Biochemist: What surface does this binder cover?

Structural biologist: A patch of loops and helices on the DNA repair enzyme endonuclease III, where aromatic side chains lie among positively charged ones. Every structure and every gain, loss or tie we discuss is a computational estimate, not a measurement.

Biochemist: The target sequence is MKKDVDIGNIYEILKKVVKSYKVPVVDLIKIKTQSHFNVLVATILSARTKDETTIKVCERLFSKVKDAEGLKRLSKKEIEKLIYPVGFYKTKAGYLKELPTVLKEEFDGKIPSDIDDLLKLPGVGRKTANLVRVVGFKKPAMAIDVHCQRIFNRLGYIKTKTPLETEMVLRRKLPKKYWERINYLFVAFGQNICRPVSPWCSKCPIINYCNQVGVEKKR

The starting design, an 87-residue minibinder, is MNRELRRFERRALRLFFRYQRTGDDDYLDRFMNLVDDFFDEYGADDLVNEFANDWDELESLGLSREDYDRLFLRLFRRMLRRFRRRQ

Predicted structure:
């Protein structure tokens, strides 16, 4: 039975439900610091890392490092100690060690906002770049998080295979008024209910709008 | 090297699939630390970066458990193959 994927009603329902969920860590860092540098670093560190861990690490790191010059003064090993135990902390310490040089040599010491420029930064893939643009710079760009692609496909709103294809389709199909907040809502929803493996469809507040495409095991 | 690499692969995949079975994030953390330590020792962190980016893309697909596991193994073993070629 095909259900109507009413994105407007889905959006309003999630706005209410997500209030009871935790604020995503990158948004919290933006609110607390208003720093493009801190948002960029927090976003790099947050990859495959629990929000609780990222918060603690960022508090420790930002107490000692205020900008790229502060990072430059630390050795890779010192950075490793400061960011332990984020996921892949040794690899990420390498990114942070290289970051000051790349910013100085390529971008006059400033954090770029353009997507292609962000992708030149160490440890910054498309997901990270889009998140920095949306949260850090508040650009009218749709950050395509892994949750957004998964959830929109499960709903049956889109049919896509890559984050880039997802972004392209959503830019055409999703009304712009939803762009700014949809990523935040879907990240929170995807972390709590519509999880990557075995989503909680029995508890899903938007089940009546969902075609459950590709959902084989559920709770 | 080949013996050490096979031992590393066995240990890493044991941790990852134990995480998949239990949902216990400790196993995922241990998996990431093991991979991170191994490749850092050989100056090959760029391979971990490539694997992590591909893993992010895999996570976005909403795959069945079986398809996810199959593709994850392919990505992980590609990282090992690229590492082996450098040696």
């Amino acid at each position: 039975m095909k259900k109507d994927v009413d994105i407007g009603n889905i959006y309003e329902i999630l706005k209410k439900v997500v209030k009871s969920y935790k604020v995503p860590v990158v948004d919290l860092i933006k609110i607390k610091t208003q720093s493009h540098f801190n948002v960029l670093v927090a976003t790099i560190l947050s990859a495959r890392t629990k929000d609780e861990t990222t918060i603690k690490v960022c508090e420790r790191l930002f107490s000692k490092v205020k900008d790229a010059e502060g990072l430059k003064r630390l050795s890779k090993k010192e950075i490793e100690k400061l960011i332990y135990p984020v996921g892949f902390y040794k690899t990420k310490a390498g990114y942070l060690k290289e970051l000051p040089t790349v910013l100085k040599e390529e971008f006059d010491g400033k954090i770029p906002s353009d997507i292609d420029d962000l992708l030149k930064l160490p440890g910054v893939g498309r997901k990270t770049a889009n998140l920095v643009r949306v949260v850090g710079f508040k650009k009218p760009a749709m950050a395509i998080d892994v949750h957004c692609q998964r959830i929109f496909n499960r709903l049956g709103y889109i049919k896509t295979k890559t984050p880039l294809e997802t972004e392209m389709v959503l830019r055409r199909k999703l009304p712009k008024k939803y762009w700014e907040r949809i990523n935040y809502l879907f990240v929170a929803f995807g972390q709590n209910i519509c999880r990557p493996v075995s989503p909680w469809c029995s508890k899903c507040p938007i089940i009546n709008y969902c075609n459950q495409v590709g959902v084989e095991k559920k709770r | 090297m080949n013996r050490e690499l096979r031992r590393f692969e066995r240990r890493a995949l044991r941790l990852f699939f134990r995480y998949q079975r239990t949902g216990d994030d400790d196993y995922l953390d241990r998996f990431m630390n093991l991979v991170d330590d191994f490749f850092d020792e050989y100056g090959a962190d760029d391979l971990v970066n490539e694997f992590a980016n591909d893993w992010d893309e895999l996570e976005s697909l909403g795959l069945s458990r079986e398809d996810y596991d199959r593709l994850f193994l392919r990505l992980f073993r590609r990282m090992l193959r690229r590492f082996r070629r450098r040696q």

In the first round, with glutamine in place of the binder's Glu59, how does binding compare with the start?

Structural biologist: It is predicted to be far worse. Glu59, in helix 3, only grazes the target's Val146, Arg150 and Pro196, yet the mutant has no reliable pose. Losing a negative charge near a basic surface may matter, but such faint contacts don't explain the drop.

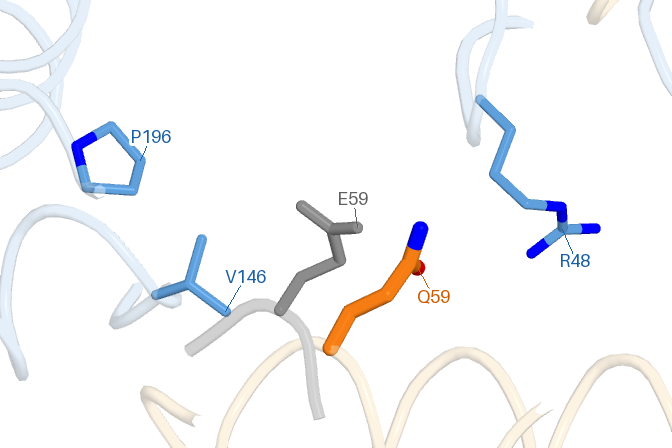
Glutamine in place of Glu59 near the target's Arg48, Val146 and Pro196, with the old side chain gray, the new one orange and target residues blue. Each close-up shows one of several predicted models, with close polar atoms joined by dashes; the text goes by what most predictions agree on, which may be fewer bonds.

Biochemist: Suppose valine were in place of Phe51, also in helix 3. Would the binder be poorer?

Structural biologist: Yes, far poorer in the prediction. Phe51 rests against the target's Phe88, whereas valine makes no lasting contact, and the binder's Asp40 loses its salt bridge to the target's Lys76. Valine is probably too short to replace the ring.

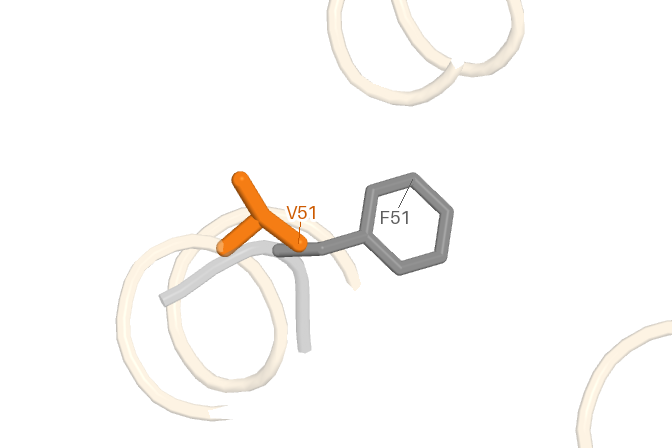
Valine in place of Phe51, with the old binder laid onto the new pose and no target residue near enough to draw.

Biochemist: Is the version with histidine in place of Asn33 and isoleucine in place of Ala52 a better binder?

Structural biologist: Yes, it is predicted to be better, and becomes the running best. In helix 2, His33 packs against the target's Tyr89, which asparagine only brushed. In helix 3, Ile52 meets the target's Phe88 as alanine did, with more hydrophobic surface to offer. The binder's Glu59 also gains a salt bridge to the target's Arg48. Either mutation could be responsible.

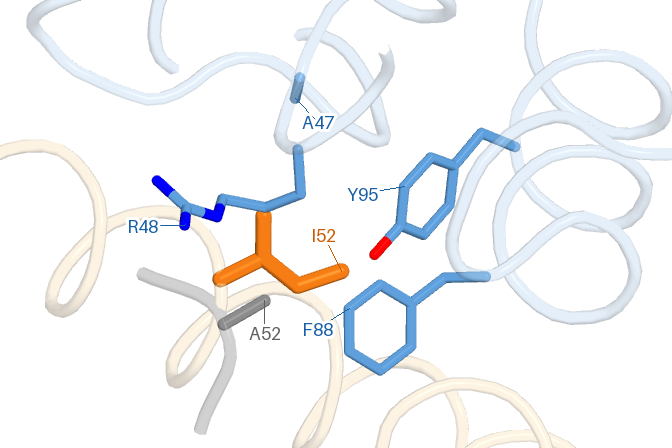
Isoleucine in place of Ala52, with the target's Ala47, Arg48, Phe88 and Tyr95.

Biochemist: Does asparagine in place of Asp36, in helix 2, improve binding?

Structural biologist: No, predicted binding falls sharply. Asp36 hydrogen-bonds to the target's backbone at Tyr89, Lys90 and Thr91, and to the Thr91 side chain. Asparagine keeps only the packing against the target's Phe88. Backbone amides at the start of a helix generally welcome a carboxylate, which may be the reason.

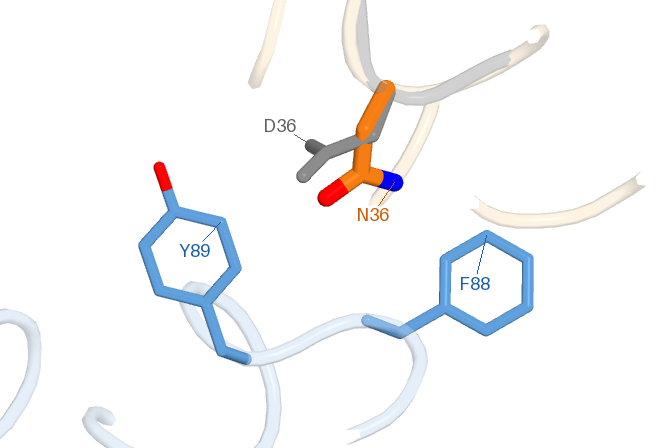
Asparagine in place of Asp36 near the target's Phe88 and Tyr89, with the old binder laid onto the new pose.

Biochemist: Does arginine in place of Met32, in the same helix, disrupt association?

Structural biologist: Yes, severely, according to the model. Both side chains lie against the target's Arg48, Gly87 and Phe88. Arginine adds a hydrogen bond to the Arg48 backbone but brings like charges together, and that repulsion probably outweighs it.

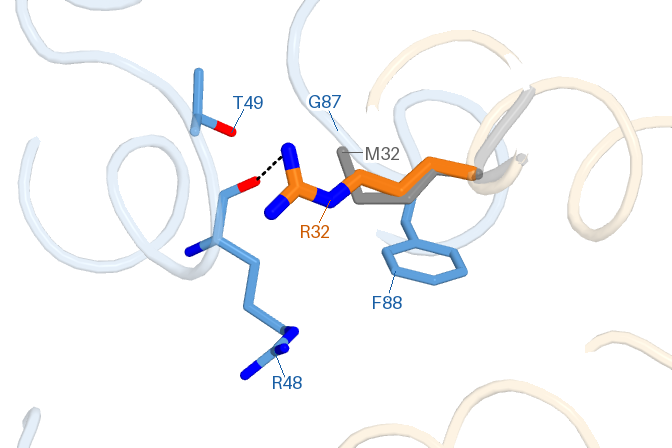
Arginine in place of Met32 near the target's Arg48, Gly87 and Phe88, with the old binder laid onto the new pose.

Biochemist: Would glutamine in place of Asp45, in helix 3, make the binder better?

Structural biologist: Probably, yes; it looks better and is carried forward. Aspartate leans on the target's Thr91, while glutamine hydrogen-bonds to the backbone of the target's Lys90. Its longer reach and ability to donate a hydrogen bond plausibly help.

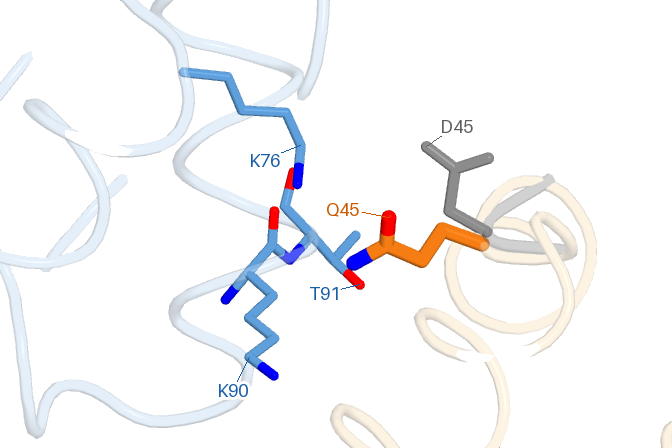
Glutamine in place of Asp45 near the target's Lys76, Lys90 and Thr91, with the old binder laid onto the new pose.

Biochemist: With glycine in place of Asp40 and tyrosine in place of Gly62, how does it compare with the running best?

Structural biologist: It is predicted to bind worse. Glycine gives up the salt bridges from helix 2 to the target's Lys76 and Lys90, and may loosen that helix. Tyr62, in a binder loop, adds packing on the target's Asn153 and a hydrogen bond to its Val213 backbone, apparently without compensating.

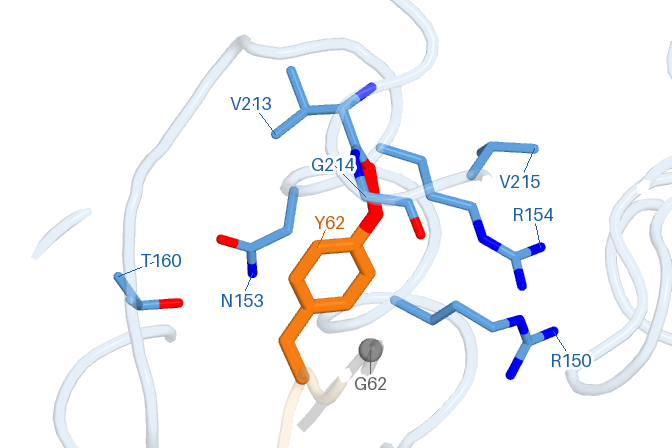
Tyrosine in place of Gly62, with target residues including Arg150, Asn153, Val213 and Gly214.

Biochemist: Suppose we had serine in place of Val48 and methionine in place of Tyr68. Would binding suffer?

Structural biologist: Yes, it is expected to weaken. In helix 3, serine trades valine's hydrophobic contact with the target's Phe88 for a hydrogen bond to its Thr91, perhaps a poor exchange. Position 68, in helix 4, has no lasting target contact either way, but could affect the fold.

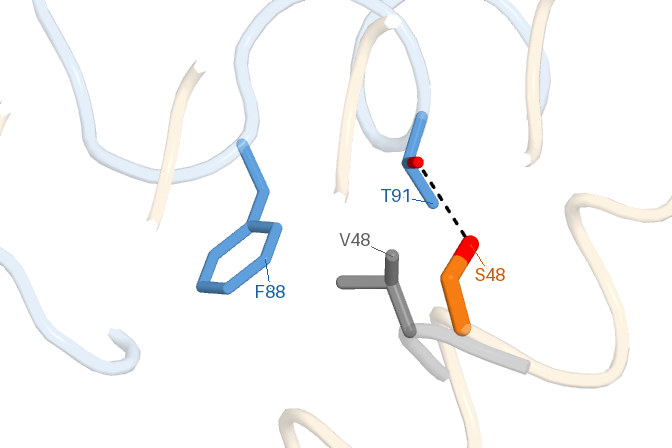
Serine in place of the binder's Val48, with the target's Phe88 and Thr91.

Biochemist: Does histidine in place of Gln20, with glutamate in place of Asp40, beat the running best?

Structural biologist: No, the prediction is poorer. Position 20, in helix 1, stays clear of the target. Glu40 keeps aspartate's salt bridges to the target's Lys76 and Lys90, and likewise sits near its negative Glu80. The contacts don't explain this loss.

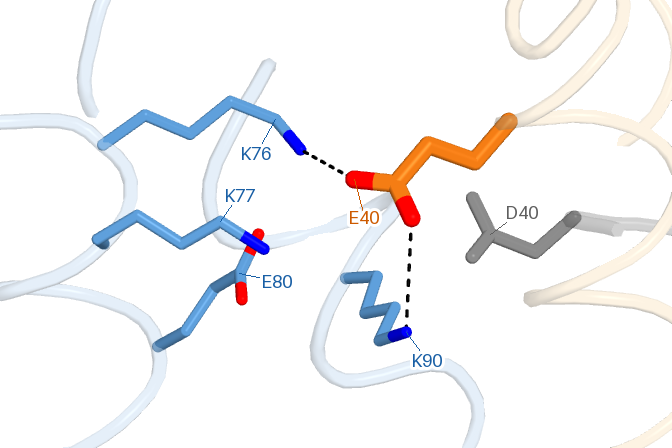
Glutamate in place of Asp40, with the target's Lys76, Lys77, Glu80 and Lys90.

Biochemist: Does binding rise with glutamate in place of Asp25 and isoleucine in place of Asp40?

Structural biologist: No, modelled binding goes down. Glu25, in helix 2, loses aspartate's contact with the target's Lys50. Ile40 still touches the target's Lys90 but cannot form salt bridges. The pose shifts, and the binder's His33 lets go of the target's Pro85. Either mutation may contribute.

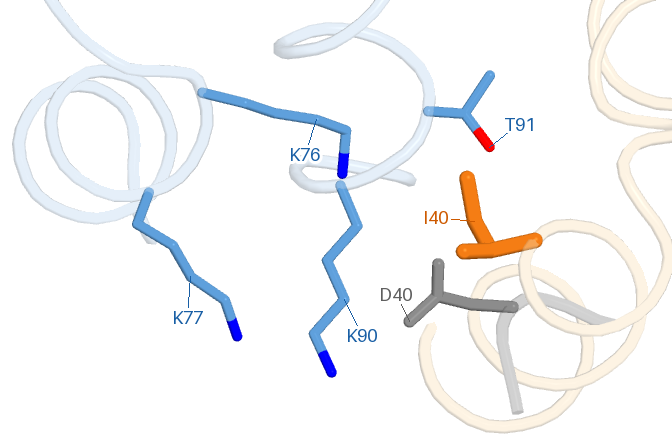
Isoleucine in place of Asp40, with the target's Lys76, Lys77, Lys90 and Thr91.

Biochemist: Do leucine in place of Phe8 and glutamine in place of Met32 disrupt association?

Structural biologist: No, they are predicted to promote it, and both join the running best. Position 8, in helix 1, makes no steady target contact before or after. Gln32 keeps methionine's packing on the target's Gly87 and Phe88, and hydrogen-bonds to its Arg48 backbone as arginine did, but without the charge. That is an appealing explanation, though Leu8 may also contribute.

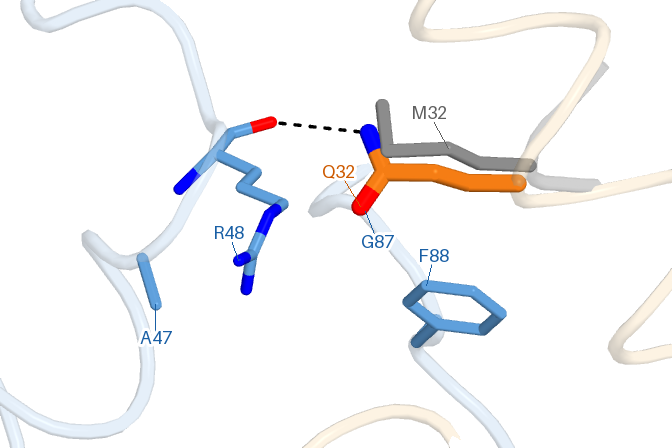
Glutamine in place of Met32, with the target's Ala47, Arg48, Gly87 and Phe88.

Biochemist: Would alanine in place of Gln32 and arginine in place of Ile52 make it better?

Structural biologist: Probably not; it looks far worse. Ala32 loses that backbone hydrogen bond. Arg52 still meets the target's Phe88 and adds a hydrogen bond to its Tyr95, but places a positive charge near its Lys92. Both changes could be costly.

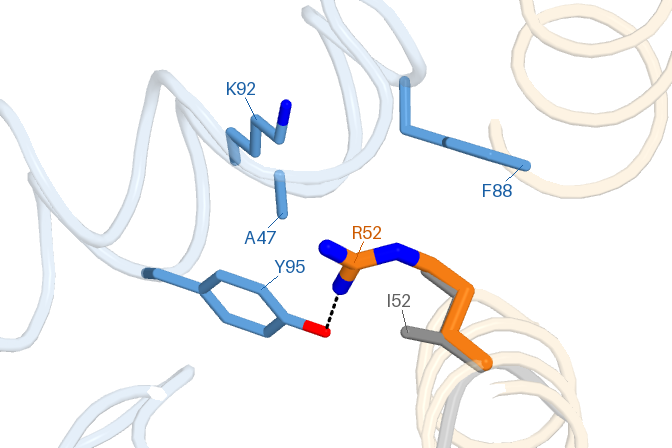
Arginine in place of Ile52 near the target's Phe88, Lys92 and Tyr95, with the old binder laid onto the new pose.

Biochemist: How does the binder fare with valine in place of Asp37 and leucine in place of Glu59?

Structural biologist: Worse than the running best, by prediction. Val37, in helix 2, merely touches the target's Lys90, where aspartate formed a salt bridge. Leu59 gives up the salt bridge to the target's Arg48 and only skims its Val146. This basic surface seems to prefer the acids.

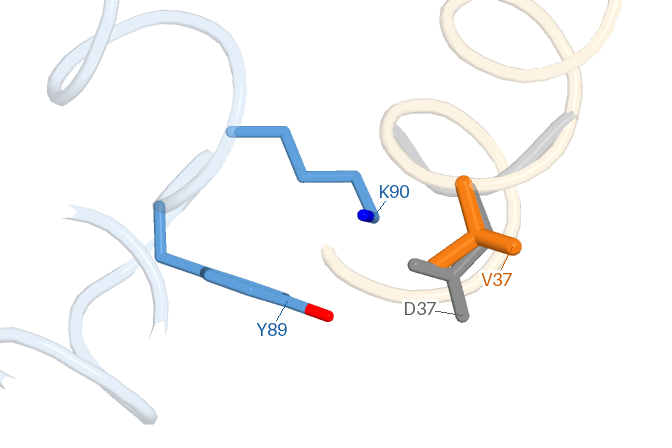
Valine in place of Asp37 near the target's Tyr89 and Lys90, with the old binder laid onto the new pose.

Biochemist: Suppose methionine were in place of Asp36 and tyrosine in place of Gln45. Would it be a poorer binder?

Structural biologist: Yes, predicted to be much poorer. Met36 lies against the target's Phe88 and Tyr89 with none of aspartate's hydrogen bonds. Tyr45 bonds to the target's Thr91, abandoning glutamine's bonds to its Lys76 and Lys90 backbone. The pose moves, and the binder's His33 loses its backbone partners. The added bulk seems a poor substitute for those polar contacts.

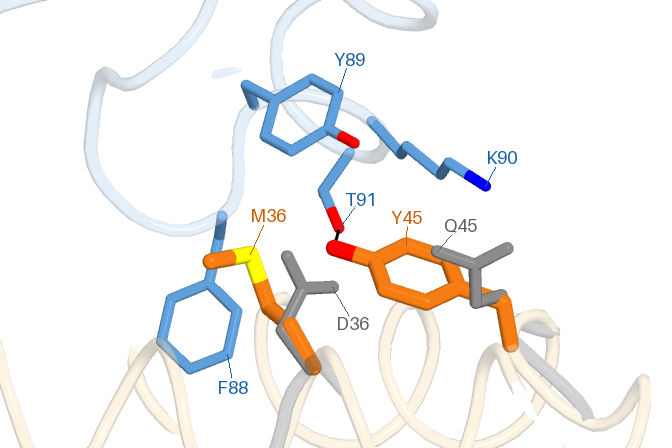
Methionine in place of Asp36 and tyrosine in place of Gln45 near the target's Phe88, Tyr89, Lys90 and Thr91, with the old binder laid onto the new pose.

Biochemist: Is asparagine in place of Asp36 an improvement on the present running best?

Structural biologist: No, it is again predicted to be poorer, though less drastically. This time asparagine keeps aspartate's hydrogen bonds, while the binder's Gln45 loses its bond to the target's Lys90 backbone. Since both asparagine variants fall short, the charge itself probably matters.

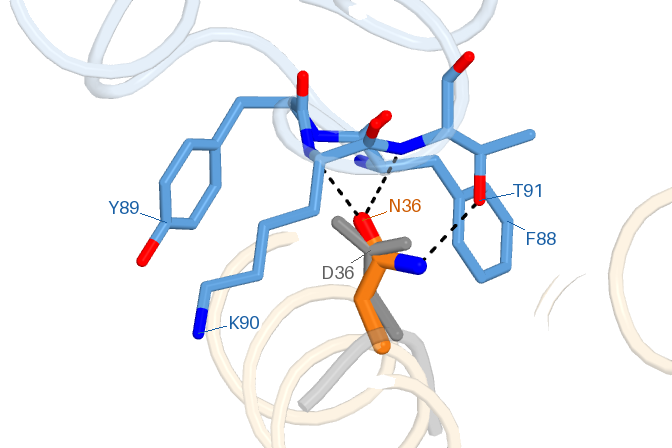
Asparagine in place of Asp36, with the target's Phe88, Tyr89, Lys90 and Thr91.

Biochemist: Does leucine in place of Asp25 strengthen binding?

Structural biologist: No, predicted binding stays about the same, so aspartate remains. Both touch the target's Lys50, which gains a salt bridge from the binder's Asp26. That neighbor may make up for the missing charge.

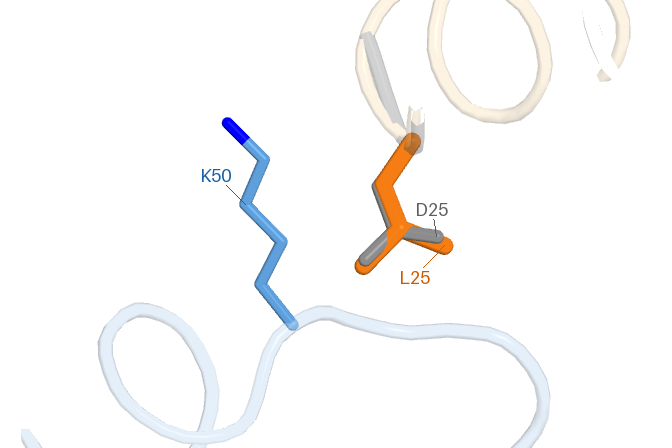
Leucine in place of Asp25 near the target's Lys50, with the old binder laid onto the new pose.

Biochemist: Which design comes out best overall?

Structural biologist: The one carrying Leu8, Gln32, His33, Gln45 and Ile52. It is predicted to bind far better than the start, with a confidently modelled interface.

Its sequence is MNRELRRLERRALRLFFRYQRTGDDDYLDRFQHLVDDFFDEYGAQDLVNEFINDWDELESLGLSREDYDRLFLRLFRRMLRRFRRRQ

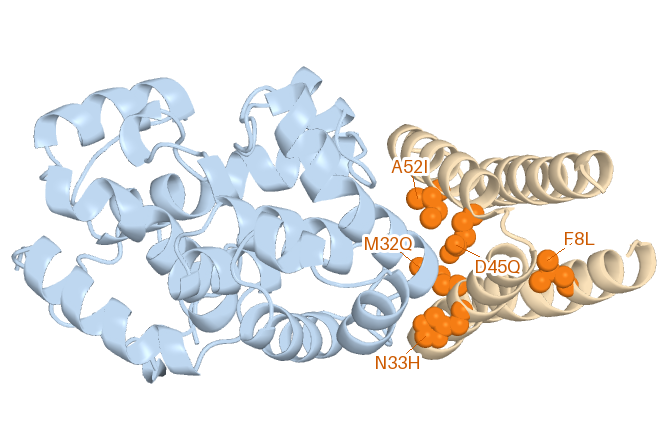
The final complex, with the target pale blue, the binder pale orange and side chains that differ from the start as orange spheres.

Biochemist: So what does this target want from a binder?

Structural biologist: The predictions favor hydrophobic side chains around the target's Phe88, supplied by the binder's Val35, Val48, Ile52 and Trp55, with Phe51 kept large. They favor aspartate at binder position 36, facing the target's backbone from Tyr89 to Thr91. Acids at binder positions 37 and 40 suit the target's Lys90 and Lys76, as those at 56 and 59 suit its Arg48. Neutral polar side chains at binder positions 32, 33 and 45 reach the target's backbone, although only Gln45 was tested alone. Position 25 tolerates leucine.

The changes to avoid, on these predictions, are removing the interface acids at 36, 37, 40 or 59, shrinking the hydrophobic residues around the target's Phe88, and placing positive charge beside its Arg48 or Lys92.